# Shaping a nanobody against a DUF5348 protein

The target is a DUF5348 domain-containing protein from Bacillaceae: MKHEWFPMSYHKEYGCWLLVKDDCGYPMHCGESFLLCIDGDRGVPCRLELGRQWYVVVGSEGVKLNLRTNEIYNIAI

The starting binder is a nanobody (VHH): QLQLVESGGGLVQAGGSMRLSCAASRNLGIVRMGWHRQAPGKQRELVAKIILGLITYADSVKGRFTISRDNTKNTVYLQMNSLKVEDTAVYYCAAREIGSKPLYWGQGTQVTVSS

This is the structural model for those sequences.
């Protein structure tokens, strides 16, 4: 099925990831789950977390992938 | 409450340039800043906006206007080049806070472009 993808961008001064939707910026919190776009309309289920750095936990096996705070990611919620 | 103060408007001849500035009363928690304009008898329209580094321009100003933001001074700028009479309007600064839907608006600054 087609997903509606939204930018997720890091707000450095506020210290959190923001979902950009409808000209608004909404905070993303640790433990929130979403699809992270990997190619076209394909995404991987993951959960946002913060350790020494921001990362997502991907899939049921719990693979950790670090996020880059200077990168814009596309997600579906 | 967030306050926005515009400056830099005035009278300019067609083909000229002008730079508008908008200073916000605080820095933390602002996710979107931008410029709108309203000509007499018309609806207020988007000119340019920045949201988390994502920039959007109205088609009518692309290539002529440039929006930029100085996060250290919590100020947004609109550089207007190759001005036309139809750019005559009151220009409003608008900002949105994180997690909020309502826009905060400045008082507006008049830009008048004479032929």
């Amino acid at each position: 099925m087609k997903h509606e993808w939204f930018p997720m961008s890091y707000h450095k001064e506020y210290g959190c990831w923001l979902l950009v939707k409808d000209d608004c910026g909404y905070p993303m919190h640790c433990g929130e789950s979403f699809l992270l776009c990997i190619d076209g309309d394909r995404g991987v289920p993951c959960r946002l977390e913060l350790g020494r750095q921001w990362y997502v936990v991907v899939g049921s096996e719990g693979v950790k992938l670090n996020l880059r705070t200077n990168e814009i990611y596309n997600i579906a919620i | 409450q967030l306050q926005l103060v515009e400056s830099g408007g005035g009278l300019v001849q067609a083909g000229g340039s002008m730079r508008l500035s908008c200073a916000a009363s605080r820095n933390l928690g602002i996710v979107r800043m931008g410029w709108h304009r309203q000509a007499p008898g018309k609806q207020r329209e988007l000119v340019a906006k920045i949201i988390l580094g994502l920039i959007t321009y109205a088609d009518s100003v692309k290539g002529r206007f440039t929006i930029s933001r100085d996060n250290t001074k919590n100020t947004v700028y609109l550089q207007m080049n190759s001005l036309k009479v139809e750019d005559t309007a009151v220009y409003y600064c608008a900002a949105r806070e994180i997690g909020s839907k309502p826009l905060y608006w400045g008082q507006g600054t008049q830009v008048t472009v004479s032929s």

The site consists mostly of target strands, with neighboring loops. The nanobody's first binding loop, CDR1, lies by target H11, Y14 and L18. CDR2 covers target P7, S9, V20 and I72, while CDR3 runs along the target from D23 to P27. All three loops reach the target's acidic D23.

Structures and binding changes here come from a model's assessment of each predicted interface, not from measurement. Each candidate carries one substitution in the binder and is compared with the parent, the best design so far. Numbering is sequential along each chain and follows no antibody scheme.

## CDR1 near target Y14, and CDR2 near V20

What does L to S at position 28 do in CDR1? Predicted binding is essentially unchanged, and the parent stays. L28 rests against target Y14, whereas serine finds no lasting partner, which suggests that this contact contributes little.

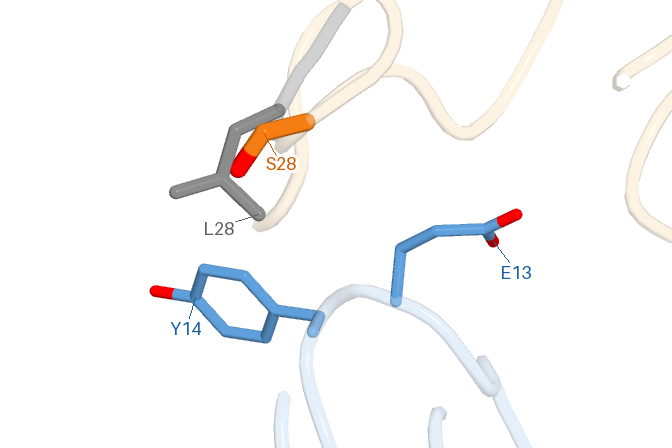
L to S at position 28 near target E13 and Y14, with the old side chain gray, the new one orange and target residues blue. The close-ups each come from a single predicted structure, whose polar contacts are dashed; the discussion ignores those that don't recur across predictions.

How does G to I at position 29 fare next door? It is predicted to be neutral and is not kept. The glycine only grazes target Y14, and isoleucine makes no steady contact with its added hydrophobic surface.

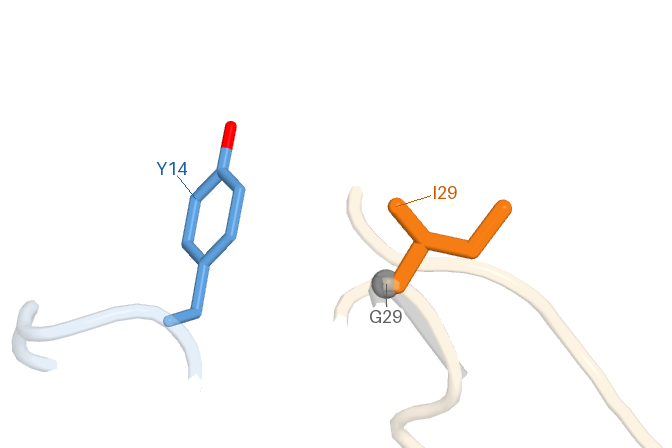
G to I at position 29, with target Y14.

In CDR2, what follows from I to Y at position 51? Computed binding goes down sharply. I51 sits against target V20 and D23, and with tyrosine the model cannot place the binder reliably. The ring may be too large for this space.

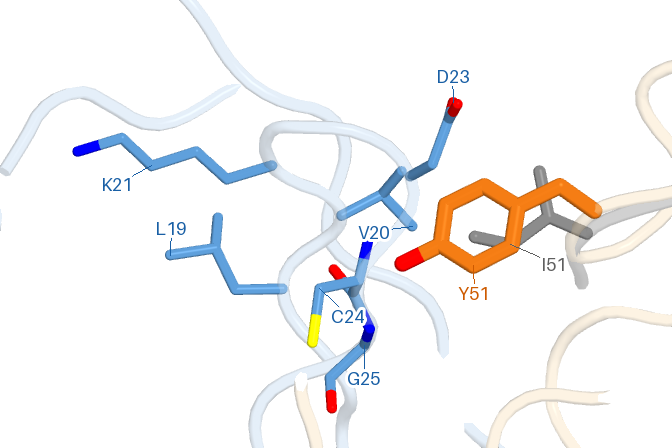
I to Y at position 51, with target V20, D23 and their neighbors.

What about L to Y at position 28? The candidate scores about level with the parent, so leucine stays. Tyrosine lies against target E13 as well as Y14, but the broader contact brings no predicted gain.

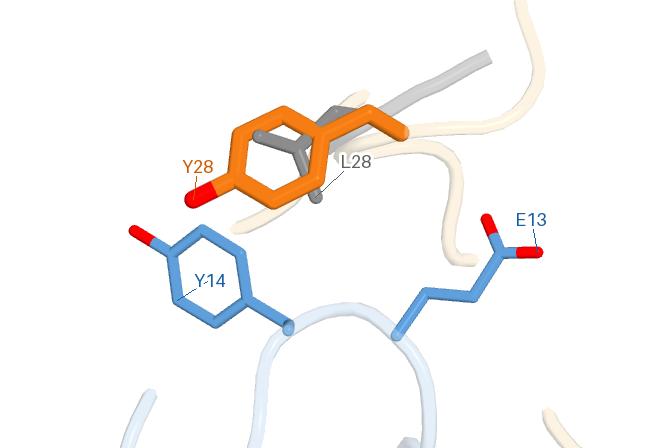
L to Y at position 28, beside target E13 and Y14.

## The target's D23–G25 stretch and Y14 loop

How does CDR3 respond to G to L at position 99? Predicted binding is greatly reduced. G99 forms a backbone-to-backbone hydrogen bond with target G25, while the leucine candidate has no dependable pose. Lacking a side chain, glycine may permit a close approach or backbone shape that this bond needs.

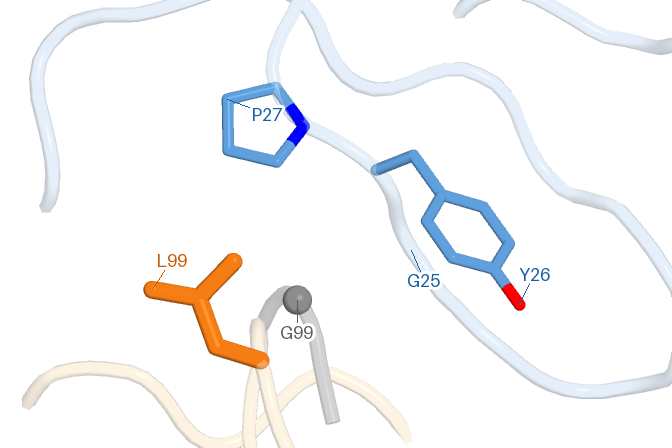
G to L at position 99, with target G25, Y26 and P27.

And G to T at position 99? This candidate is expected to be a weaker binder. Its placement is uncertain, so the bond to target G25 cannot be confirmed. Threonine costs less than leucine, but even this smaller, polar residue seems a poor stand-in for glycine.

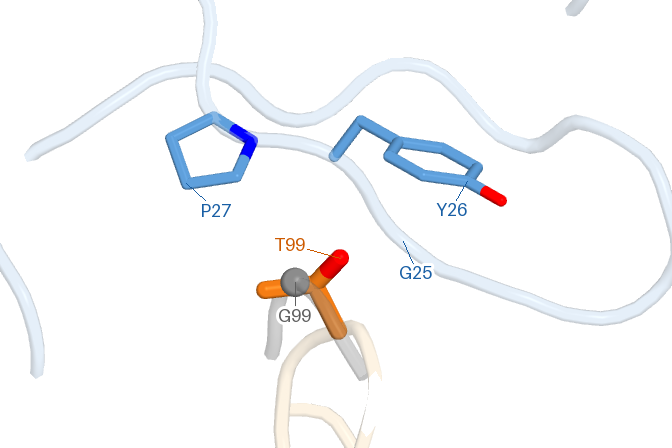
G to T at position 99, near target G25, Y26 and P27.

Back in CDR1, what comes of L to V at position 28? Computed binding holds steady, and the parent is retained. The shorter valine only brushes target E13 and Y14, again suggesting that leucine's packing on Y14 is dispensable.

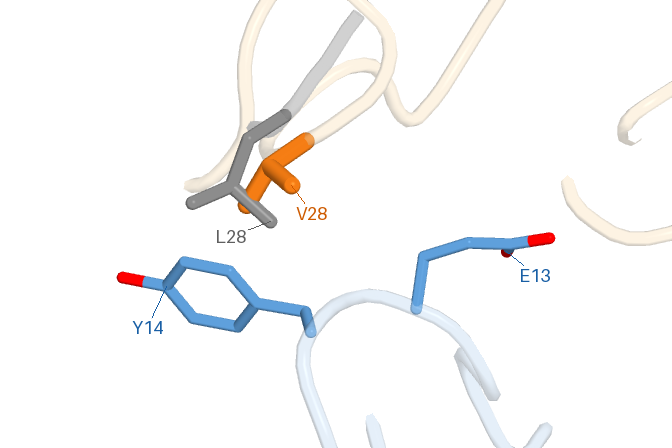
L to V at position 28, with target E13 and Y14.

What is the effect of R to E at position 32, also in CDR1? It is predicted to be strongly deleterious. R32 forms a salt bridge with target D23, and no convincing complex emerges with glutamate. Reversing the charge probably turns an attraction into a repulsion.

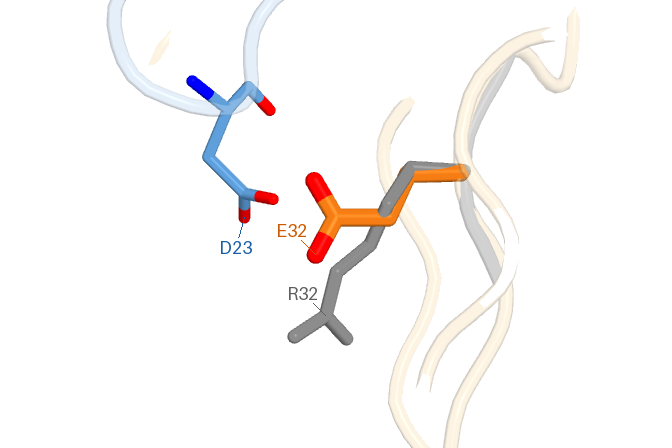
R to E at position 32 by target D23, with the candidate laid onto the parent's pose.

## CDR2 across the target strands

What happens with L to I at position 54? Predicted binding is about the same, and leucine remains. Both side chains nestle against target P7 and I72, a nonpolar patch that seems to accept either shape.

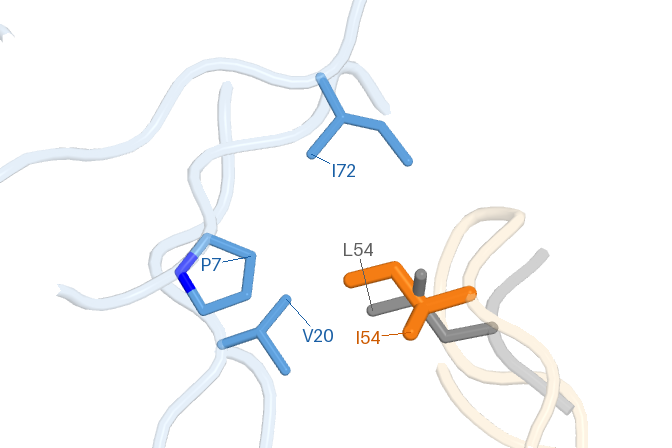
L to I at position 54, with target P7, V20 and I72.

How does L to V at position 52 compare? Computed binding goes up, and this candidate becomes the parent. L52 contacts target S9, H11, L18 and V20. Valine gives up V20, keeps the others and adds a backbone hydrogen bond to S9. The shorter side chain may let the loop settle closer to the target strand.

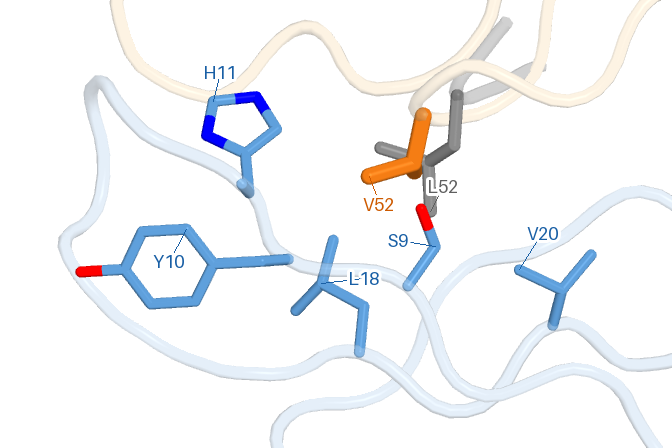
L to V at position 52, among target S9, Y10, H11, L18 and V20.

With V52 in place, what does I to E at position 51 do? Predicted binding falls steeply. Isoleucine's fit against target V20 and D23 gives way to an uncertain pose. Glutamate would put a negative charge beside both a hydrophobic residue and an acid, likely suiting neither.

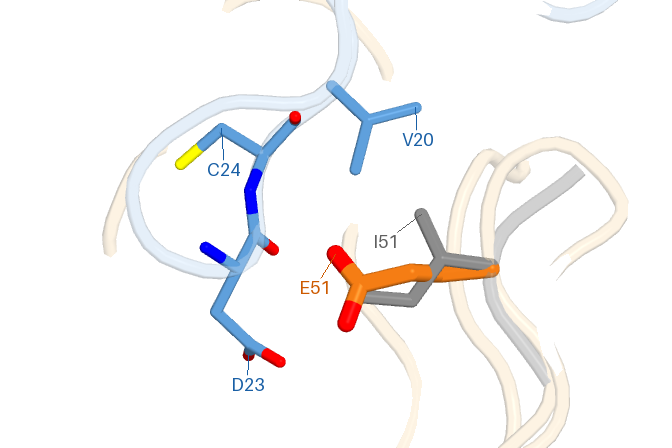
E replacing I at position 51, overlaid on the parent's pose with target V20, D23 and C24.

## CDR3 along target D23 to Y26

Where does S to V at position 100 leave the design? Predicted binding is reduced. In the parent, S100 lies against target Y26, whereas valine only skims target C24. Binder L28 regains contact with target Y14, but that apparently does not offset the loss at Y26.

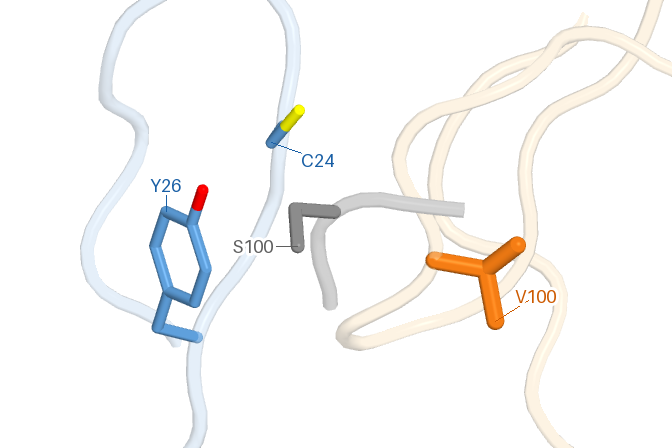
S to V at position 100, with target C24 and Y26.

What about R to L at position 96? The candidate is expected to be a much weaker binder. R96 packs against target D23 and C24, forming both a salt bridge with D23 and a hydrogen bond to its backbone. Leucine's side chain can supply neither polar interaction, which may be why the model finds no reliable arrangement.

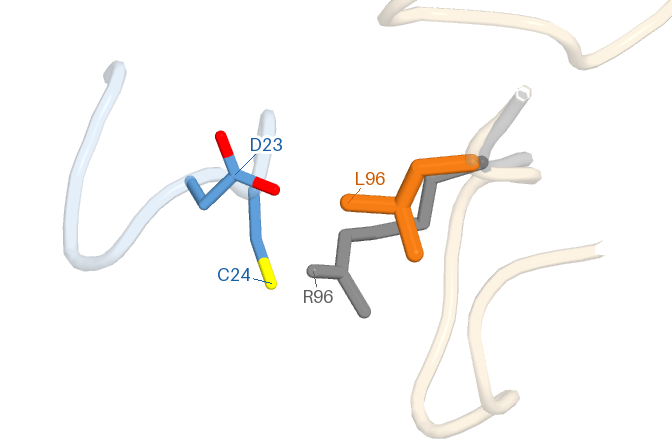
R to L at position 96 near target D23 and C24, with the candidate superimposed on the parent's pose.

## CDR2 between target S9 and V20

What follows from G to Q at position 53? Predicted binding is improved, and Q53 joins V52 in the parent. Glycine makes only glancing contact with target I72. Glutamine hydrogen-bonds to target S9 and to the backbones of Y10 and T69, while binder V52 gains packing on target Y10. An amide can both donate and accept hydrogen bonds, which plausibly suits this cluster of polar groups.

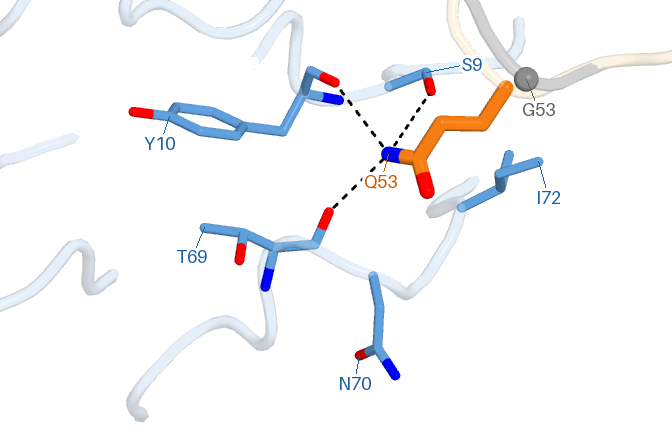
G to Q at position 53, with target S9, Y10, T69, N70 and I72.

How does I to F at position 51 fare? Computed binding drops far below the parent's. Phenylalanine keeps the contacts with target V20 and D23 and reaches C24 and G25 too, but binder V52 loses its hold on target Y10 and L18. The ring appears to make room for itself at its neighbor's expense.

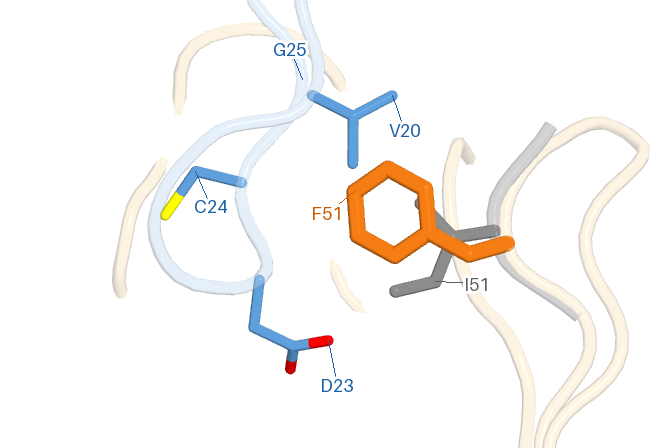
I to F at position 51, with target V20, D23, C24 and G25.

## Around target Y14, L18 and G25

What does L to S at position 28 do in the current parent? It is again predicted to be neutral and is left out. Serine gives up leucine's contact with target Y14, which seems no more important after the CDR2 substitutions than before.

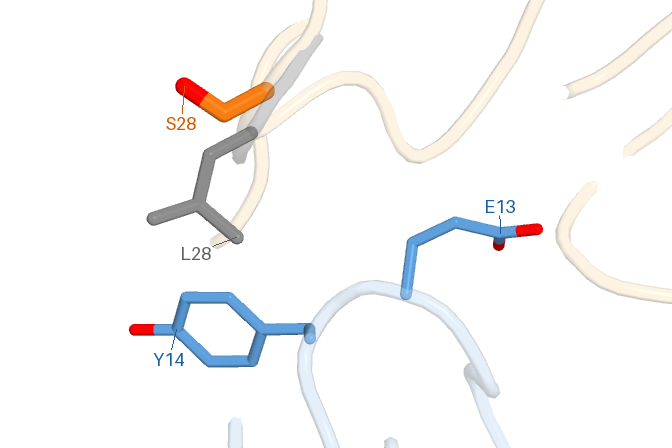
L to S at position 28, alongside target E13 and Y14.

Further along CDR1, what comes of V to A at position 31? It is predicted to be beneficial, and A31 is carried forward. Valine presses on target L18, whereas alanine only lightly touches target H11, L18 and G25. Meanwhile, binder Q53 gains packing against target I72. Less bulk here may help CDR2 seat itself, since alanine's own contacts do not explain the gain.

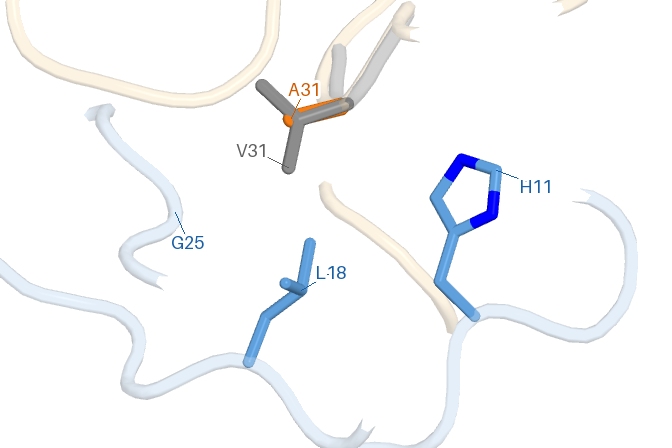
V to A at position 31, with target H11, L18 and G25.

How does CDR2 take V to F at position 52? Predicted binding is sharply reduced. Valine fits against target S9, Y10, H11 and L18, but the phenylalanine candidate cannot be positioned with confidence. Together with valine's advantage over leucine, this points to limited room.

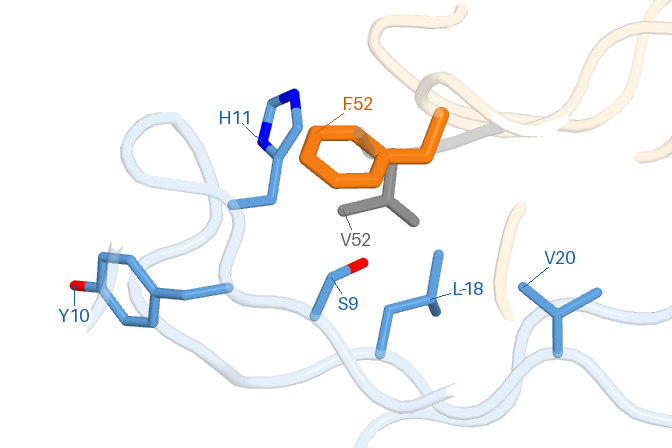
V to F at position 52, among target S9, Y10, H11, L18 and V20.

In CDR3, what happens with G to K at position 99? Computed binding goes down by a wide margin. The backbone hydrogen bond to target G25 disappears, lysine finds no stable partner, and binder S100 loses contact with target Y26. As with leucine and threonine, adding a side chain seems to disturb the loop's fit.

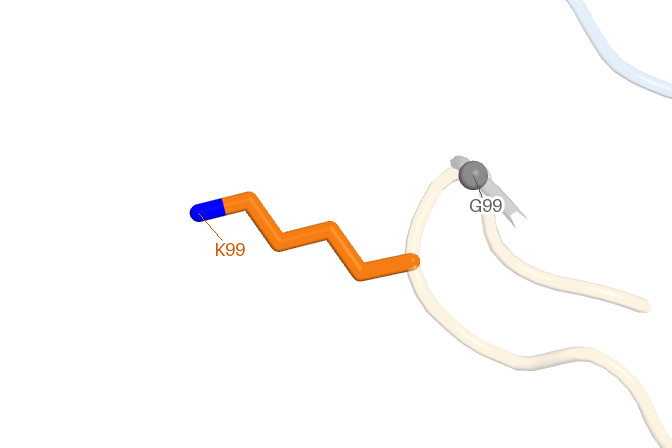
G to K at position 99, with the parent binder laid onto the candidate's pose.

## The whole interface

The best design combines V to A at position 31, L to V at position 52 and G to Q at position 53. Its interface is modelled with confidence, and its predicted binding is far better than the starting nanobody's.

Its sequence is: QLQLVESGGGLVQAGGSMRLSCAASRNLGIARMGWHRQAPGKQRELVAKIIVQLITYADSVKGRFTISRDNTKNTVYLQMNSLKVEDTAVYYCAAREIGSKPLYWGQGTQVTVSS

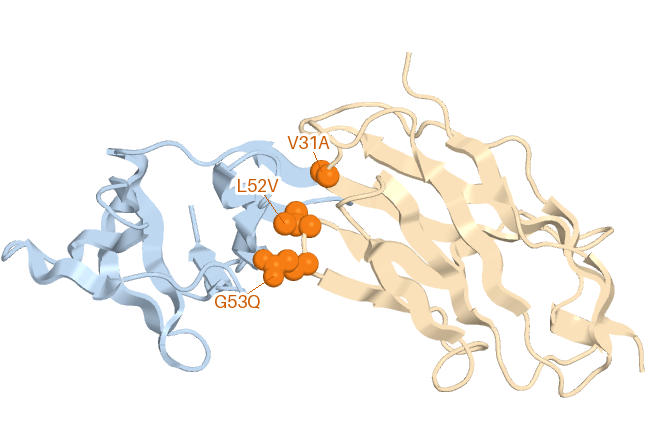
The final complex, with the target pale blue, the binder pale orange and side chains that differ from the start as orange spheres.

The predictions favor positive charge around target D23, supplied by binder R32, K49 and R96. In CDR2 they favor compact hydrophobic residues, I51 and V52, against the target strands, followed by Q53 to hydrogen-bond with target S9 and nearby backbone. Either leucine or isoleucine serves at position 54 against target P7 and I72.

Small residues are preferred at several other binder positions: alanine at 31, glycine at 99 for the backbone bond to target G25, and serine at 100 beside target Y26. Binder I98 covers target Y14, L18 and P27, the backbone of I30 bonds to target H11, and framework N71 bonds to target E13, although these positions, like K49, are untested.

The substitutions to avoid, according to the predictions, are aromatic rings at 51 or 52, glutamate at 32 or 51, leucine at 96, valine at 100 and replacements of G99. Positions 28 and 29 tolerate every substitution tried but offer no computed gain.